# Fitting a nanobody to a strand and a helix on a Cytophagales ATPase

This site on an ATPase from Cytophagales asks a binder to handle different kinds of chemistry at once. A strand near the N-terminus offers backbone hydrogen-bonding groups among charged and hydrophobic side chains. Next to it, a helical stretch mixes greasy residues with acids and a lysine. The problem is to cover the nonpolar surface without leaving polar groups buried and unpaired.

Target sequence, possibly a single domain of the protein: MKTKLYEIPGKLEGYYYPENNLIIDHWTNLSVTFEEWKSTIYDIGILDFAAKNQVKFWITDSSEATGVFKSEIQEFRESTSSHDMAKSGIQQYFTVLPKNSSISKLSLRTTSKAYSGRGAMLSHAVETMEEAMEMIRQ

Starting nanobody: QVQLQESGGGLVQAGGSLRLSCAASGSTGPINRAGWYRQAPGKQREFVAISVGDFINYAGSVKGRFTISRDNAKNTVYLQMNSLEPEDTAVYYCNVNIQGTLYWGQGTQVTVSA

Here is the predicted structure of the unmutated complex.
Amino acid sequence: MKTKLYEIPGKLEGYYYPENNLIIDHWTNLSVTFEEWKSTIYDIGILDFAAKNQVKFWITDSSEATGVFKSEIQEFRESTSSHDMAKSGIQQYFTVLPKNSSISKLSLRTTSKAYSGRGAMLSHAVETMEEAMEMIRQ
Amino acid sequence: QVQLQESGGGLVQAGGSLRLSCAASGSTGPINRAGWYRQAPGKQREFVAISVGDFINYAGSVKGRFTISRDNAKNTVYLQMNSLEPEDTAVYYCNVNIQGTLYWGQGTQVTVSA
């Protein structure tokens, strides 16, 4: 019961789970260009889609990811995407931290904090997908 | 195995119209998500249009000129392209989601002459 919304082969798969009011991005390689990231995920209007379909939860799963988002992507996420996500009606945003990269962990924690400053939306940095899913069930 | 056949491309004068079709064969389920992308020479592939359920969105450069639609009885996705401009010249690719898998067409050339 899921729809694959977008992909970057070998790096990203994005899914919509209507029964859970949930979108999940599964990253395996964070090293993408800003244009590739923006045109694949943001420019398709994914946050307008989320608003129309009353999506409440978003998980960025980086648990198995290598690499690190380029600074342009981090800046755009913190300055623009986080605001748009809060406006879309997303109630809780989850960052599942990478298991094997202290640098990626640190940068993703910083982005997660920026998402927390966006109105009523809660933002969590967690260690596992299980943690994120348990918090959604509550 | 699902196969996609794109058609309807070609050469057209600026201001003209084309209708692209993307027909899925070998499908065992409905098209849940359909999209059109394009790639001009020397450029990266870019988003054009997407349809997921009742949600429809367009790239800003084509909004108001292009219309995406689906006919699930025929397993076909369409892109109606009006008021074509030379910068719309590209290879156009459809992609569709059927039962959780994304499939890509092989592309159809659209050339808009001044």

Numbering is sequential along each chain and follows no antibody scheme. All structures here are computed, and every effect on binding is a call drawn from a model's assessment of the interface, not from a measurement.

At the start, the binder's R33 (CDR1), L102 (CDR3) and W104 (framework) meet the target's strand. Its F47 (framework) and I50, F55 and N57 (CDR2) meet the helical region, while V52 (CDR2) bridges both. Each mutant is built on and compared with the reference, the best design so far, which is initially the starting nanobody.

## N97→K

From what the model says, N97→K likely diminishes binding greatly. The binder's N97, in CDR3, only grazes the target's T3 and K4, yet with lysine here the nanobody cannot be placed reliably. A long, positive side chain near K4 may bring both crowding and repulsion. The reference stays.

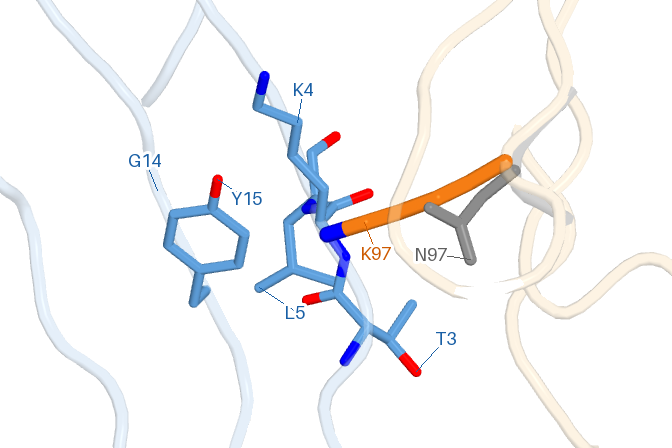
N97→K overlaid on the reference pose near target T3, K4 and L5, with the old side chain gray, the new one orange and target residues blue. These views use one predicted model apiece and draw its polar contacts as dashes; only those that persist from model to model count as bonds in the text.

## R33→K/F55→M

With R33→K/F55→M, binding drops sharply, per the model. In the reference, R33 hydrogen-bonds to the backbone of target L5, and F55 rests against target D48, F49 and K52. Lysine has less reach than arginine, and methionine lacks a flat ring. The mutant has no dependable pose, and either mutation could be responsible. Neither is kept.

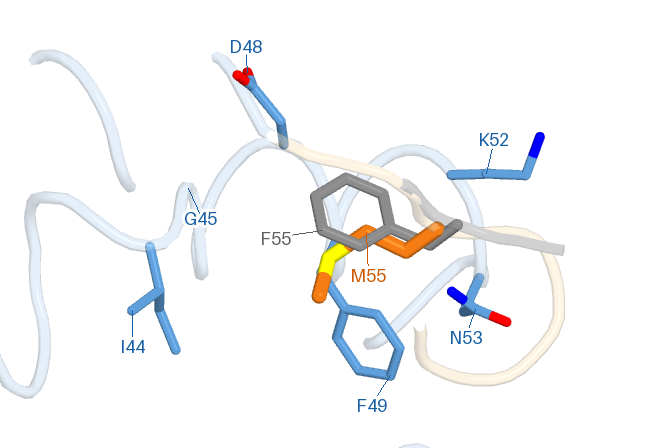
F55→M overlaid on the reference pose, with target D48, F49 and K52.

## L102→Y

L102→Y is predicted to be strongly unfavorable for this target. The binder's L102 lies against K4, Y6 and E7 of the target strand, and with tyrosine the model finds no convincing arrangement. A rigid, hydroxyl-tipped ring may not fit where the smaller leucine does. Leucine stays.

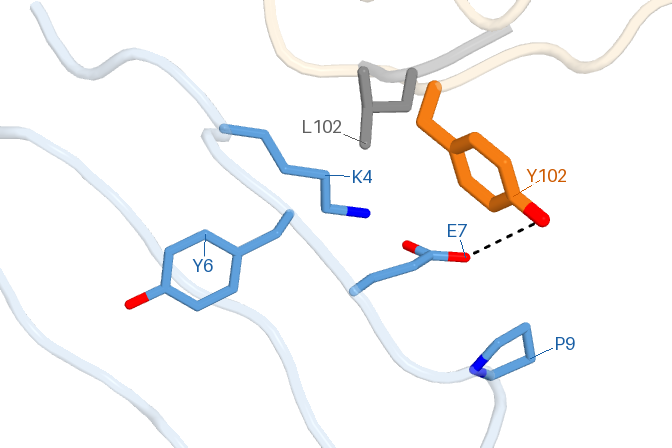
L102→Y beside target K4, Y6, E7 and P9.

## N57→Y/L102→G

Predicted affinity for the N57→Y/L102→G mutant goes down steeply. The binder loses the amide through which N57 hydrogen-bonds to the backbone of target I44, along with the whole side chain at 102. With both sides of the site disturbed and no trustworthy pose, the damage cannot be apportioned. The reference is unchanged.

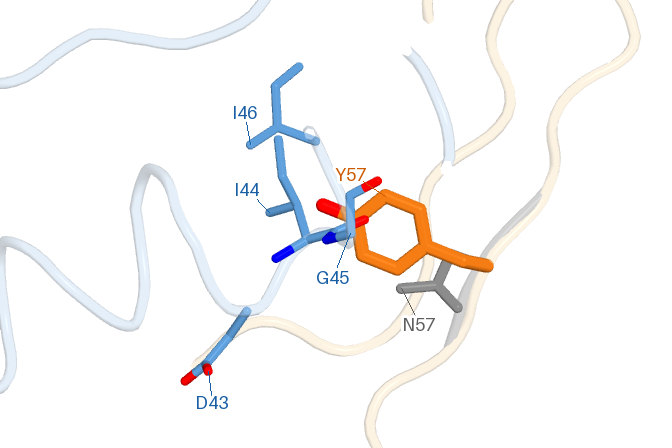
N57→Y overlaid on the reference pose, with target D43, I44, G45 and I46.

## V52→I/F55→W

For V52→I/F55→W, the computed verdict is a gain. I52 touches the same target residues as valine, L5 and F49, with an extra carbon. W55 keeps the contacts with target D48, F49 and K52, reaches G45 as well, and hydrogen-bonds to D48.

Tryptophan offers a broader face and a ring NH donor, which plausibly suits a patch that is both aromatic and acidic. The mutations arrive together, however, so neither can take the credit alone. Both enter the reference.

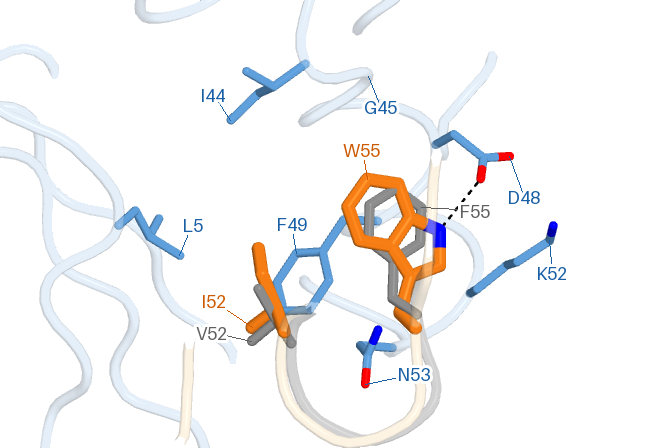
V52→I/F55→W with target L5, G45, D48, F49 and K52.

## L102→H

The model suggests that L102→H weakens binding severely. Leucine's contacts with target K4, Y6 and E7 give way to an unresolved pose. Histidine is smaller than tyrosine but is also flat and polar, so shape or polarity may matter here as much as size. The mutation is dropped.

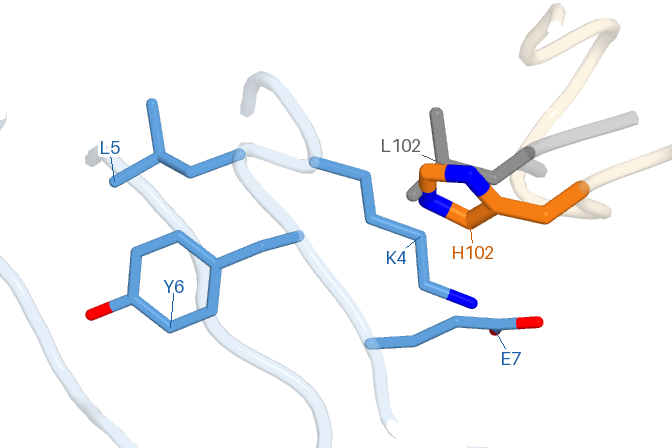
L102→H alongside target K4, L5, Y6 and E7.

## R33→K/N97→Y

When R33→K/N97→Y is tried, modelled binding falls a long way. In the current reference, R33 both touches target L5 and bonds to its backbone, while N97 sits against target T3 and K4. The mutant cannot be positioned with any certainty. Both mutants carrying K33 have fared badly, but each has a second mutation, so lysine's own effect is unknown. The reference stands.

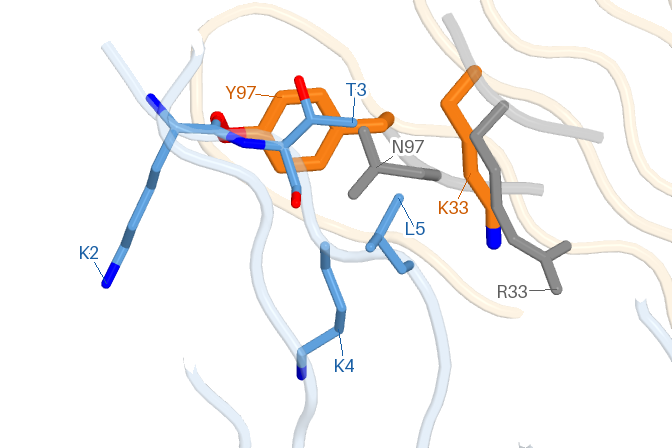
R33→K/N97→Y with target K2, T3, K4 and L5.

## I50→S/L102→F

Against this target, I50→S/L102→F is computed to be highly unfavorable. Serine removes most of the hydrocarbon that the binder's I50 presents to target I44, and phenylalanine puts another ring at 102. No reliable complex emerges. The result agrees with the other rings tried at 102, though serine could also account for it. Neither mutation is retained.

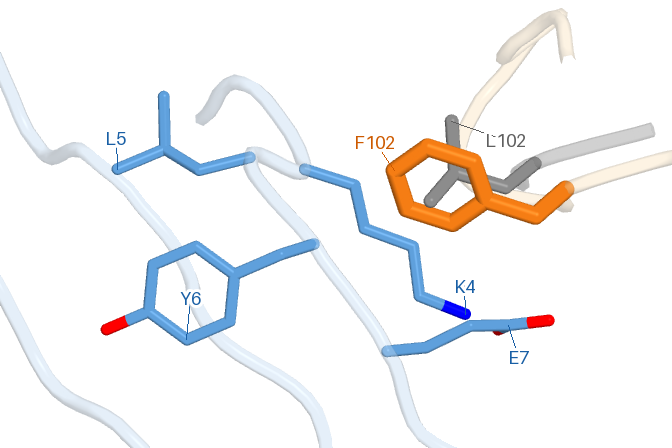
L102→F next to target K4, L5, Y6 and E7.

## T101→E

Predicted affinity for the T101→E mutant goes down. An acid in CDR3 might seem a natural partner for target K4, but glutamate, like threonine, only brushes it and forms no salt bridge. Elsewhere, the binder's I52 loses contact with target L5. The local contacts do little to explain the decline, and T101 stays.

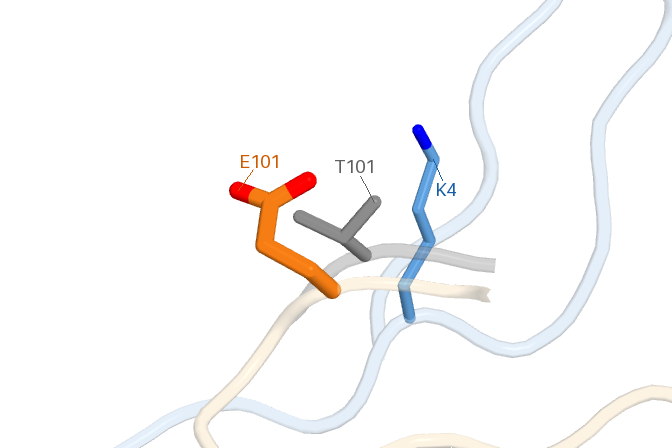
T101→E near target K4.

## N97→D

The model's verdict on N97→D is a gain. Aspartate keeps asparagine's contacts with target T3 and K4 and adds a hydrogen bond to the K4 backbone. It is nearly the same size as asparagine but has a carboxylate, a good acceptor for a backbone NH. Nearby lysines may also favor its charge, which would fit the poor result with K97.

The contact between binder I52 and target L5 lapses here too, so that loss alone need not sink a design. D97 joins the reference.

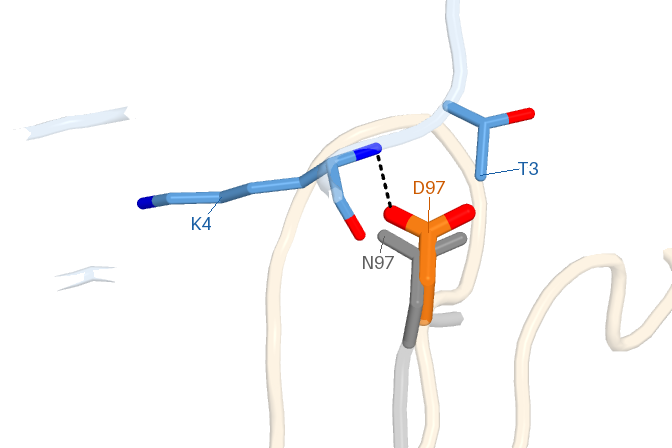
N97→D with target T3 and K4.

## I50→L/L102→I

According to the model, I50→L/L102→I likely diminishes binding. L50 makes fuller contact with target I44, which I50 only skims in this reference. I102 still meets target K4 and Y6 but no longer reaches E7. Moving the branch point closer to the backbone may cost useful reach at 102, although the paired swaps cannot be separated. Both are discarded.

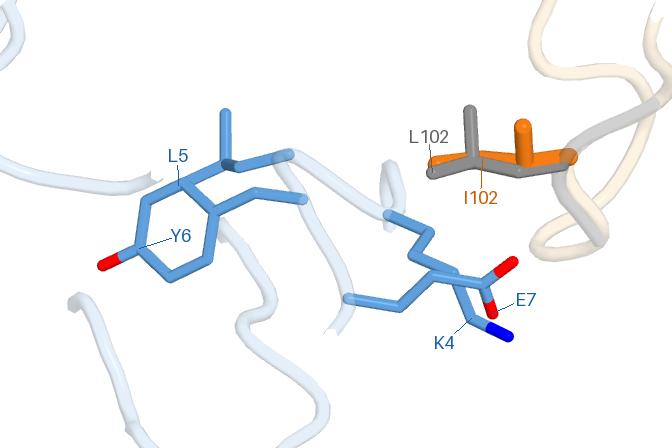
L102→I against target K4, L5, Y6 and E7.

## T101→V

With T101→V, binding holds about steady, per the model. Valine replaces threonine's hydroxyl with a methyl group and has the same marginal contact with target K4. The binder's R33 picks up a contact with target T3, to no evident benefit. The hydroxyl at 101 seems dispensable, but without a gain the reference keeps threonine.

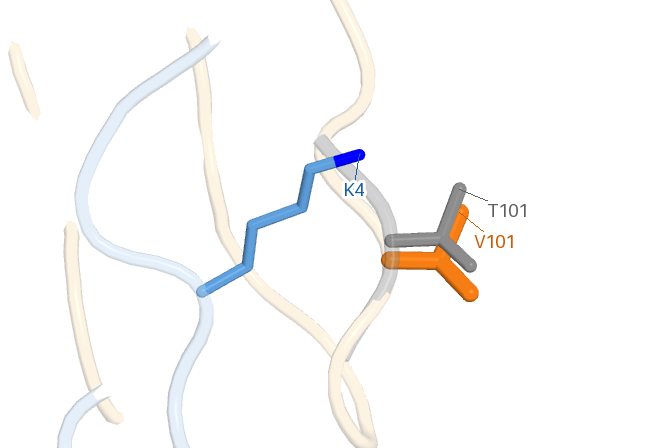
T101→V near target K4.

## G100→R

G100→R is expected to be unfavorable for the target. The binder's G100, in CDR3, lies at the fringe of target K2, K4 and Y15. Arginine settles against K2, and its backbone hydrogen-bonds to K4, but the binder's D97 loses both its contact with T3 and its bond to the K4 backbone. A side chain here may reshape the loop, and this one also brings positive charge among lysines. Glycine stays.

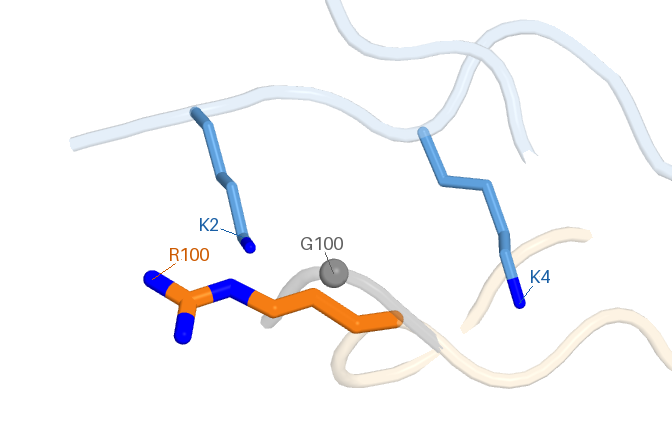
G100→R with target K2 and K4.

## D97→Y

Predicted affinity for the D97→Y mutant goes down sharply. Tyrosine still touches target K4 but gives up T3 and the backbone hydrogen bond. The losses spread: binder W55 no longer bonds to target D48, and binder L102 leaves target Y6. The bulky ring probably shifts the whole nanobody, and it may also have contributed to the R33→K/N97→Y result. D97 is kept.

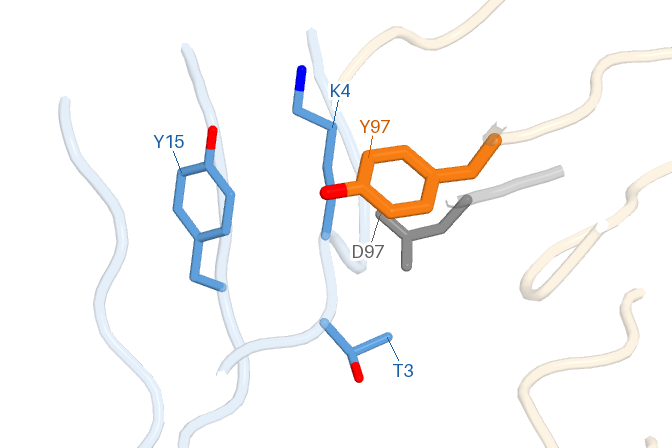
D97→Y among target T3, K4 and Y15.

## R33→M

For R33→M, the computed verdict is a gain. Methionine gives up arginine's hydrogen bond to the backbone of target L5 but keeps the side-chain contact. Elsewhere, the binder's I52 returns to L5, and its W104 regains the hydrogen bond to target E7 seen in the starting design.

A flexible, uncharged side chain may suit this leucine better than a charged group that must shed water to approach it. A hydrogen bond is not always worth that cost. M33 enters the reference.

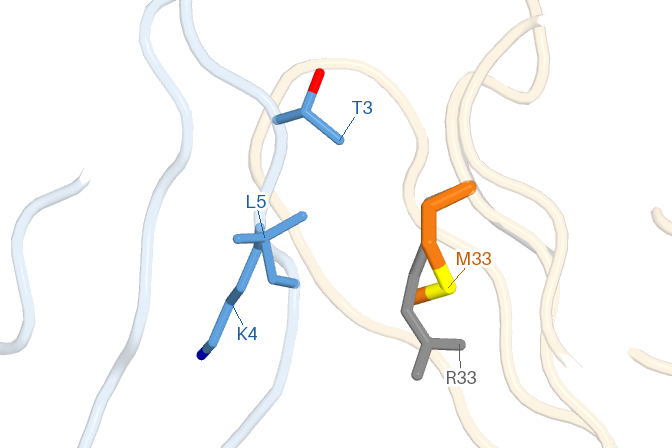
R33→M with target T3, K4 and L5.

## G100→P

From what the model says, G100→P likely weakens binding. Proline makes firmer contact with target K2, while glycine's faint contacts with K4 and Y15 disappear. Since proline is uncharged, repulsion cannot explain both substitutions at 100. A simpler inference is that the loop needs glycine's small size or backbone freedom. The reference keeps G100.

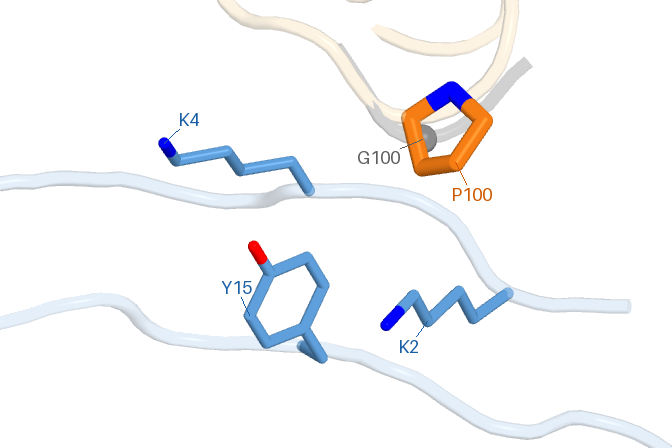
G100→P beside target K2, K4 and Y15.

## N57→L

With N57→L, modelled binding drops heavily. Leucine is close to asparagine in size but cannot reproduce its hydrogen bond to the backbone of target I44, and the model no longer settles on a credible complex. This single mutation suggests that the polar amide matters, consistent with the earlier mutant containing Y57. N57 stays.

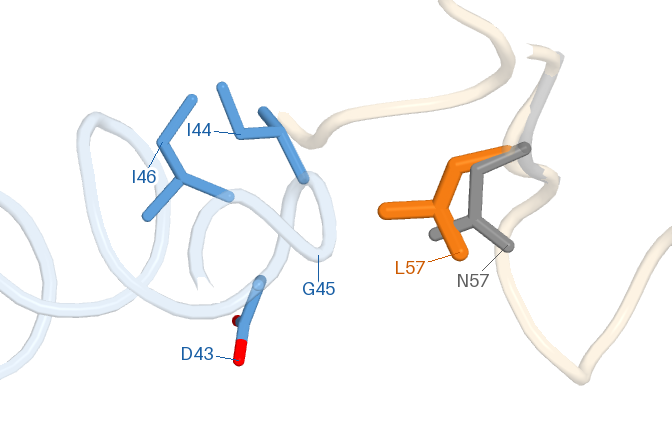
N57→L overlaid on the reference pose, with target D43, I44, G45 and I46.

## The resulting design

The best design overall carries R33→M/V52→I/F55→W/N97→D. Its predicted binding is far better than that of the starting nanobody, and the model is confident of its interface.

Final nanobody: QVQLQESGGGLVQAGGSLRLSCAASGSTGPINMAGWYRQAPGKQREFVAISIGDWINYAGSVKGRFTISRDNAKNTVYLQMNSLEPEDTAVYYCNVDIQGTLYWGQGTQVTVSA

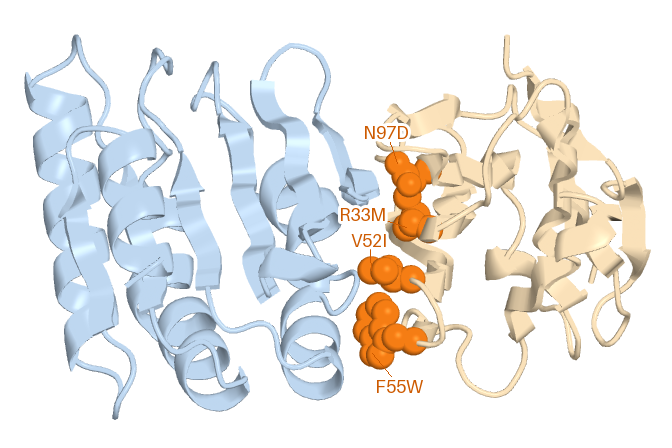
The whole final complex, with the target pale blue, the binder pale orange and side chains that differ from the start as orange spheres.

## What this target wants from a binder

Along the target strand, the predictions favor a short acid at binder position 97, touching T3 and bonding to the K4 backbone. They favor methionine over arginine at 33, against L5, and leucine at 102, across K4, Y6 and E7. The binder's N32 adds contact with T3, and its W104 bonds to E7, though neither is varied.

In the helical region, the binder's F47 and I50 cover target I44, while N57 supplies an apparently important bond to that residue's backbone. Binder I52 and W55 are favored as a pair, with I52 bridging target L5 and F49, and W55 spanning G45, D48, F49 and K52. The hydrogen bond from W55 to D48 is absent from the final model, so broad contact looks like its steadier feature.

The predictions argue against lysine or tyrosine at binder position 97, rings at 102, leucine at 57, and arginine or proline in place of G100. Position 101 tolerates valine but does worse with glutamate. Overall, they favor well-fitted nonpolar side chains over the target's hydrophobic residues, with small polar ones where its backbone offers a partner.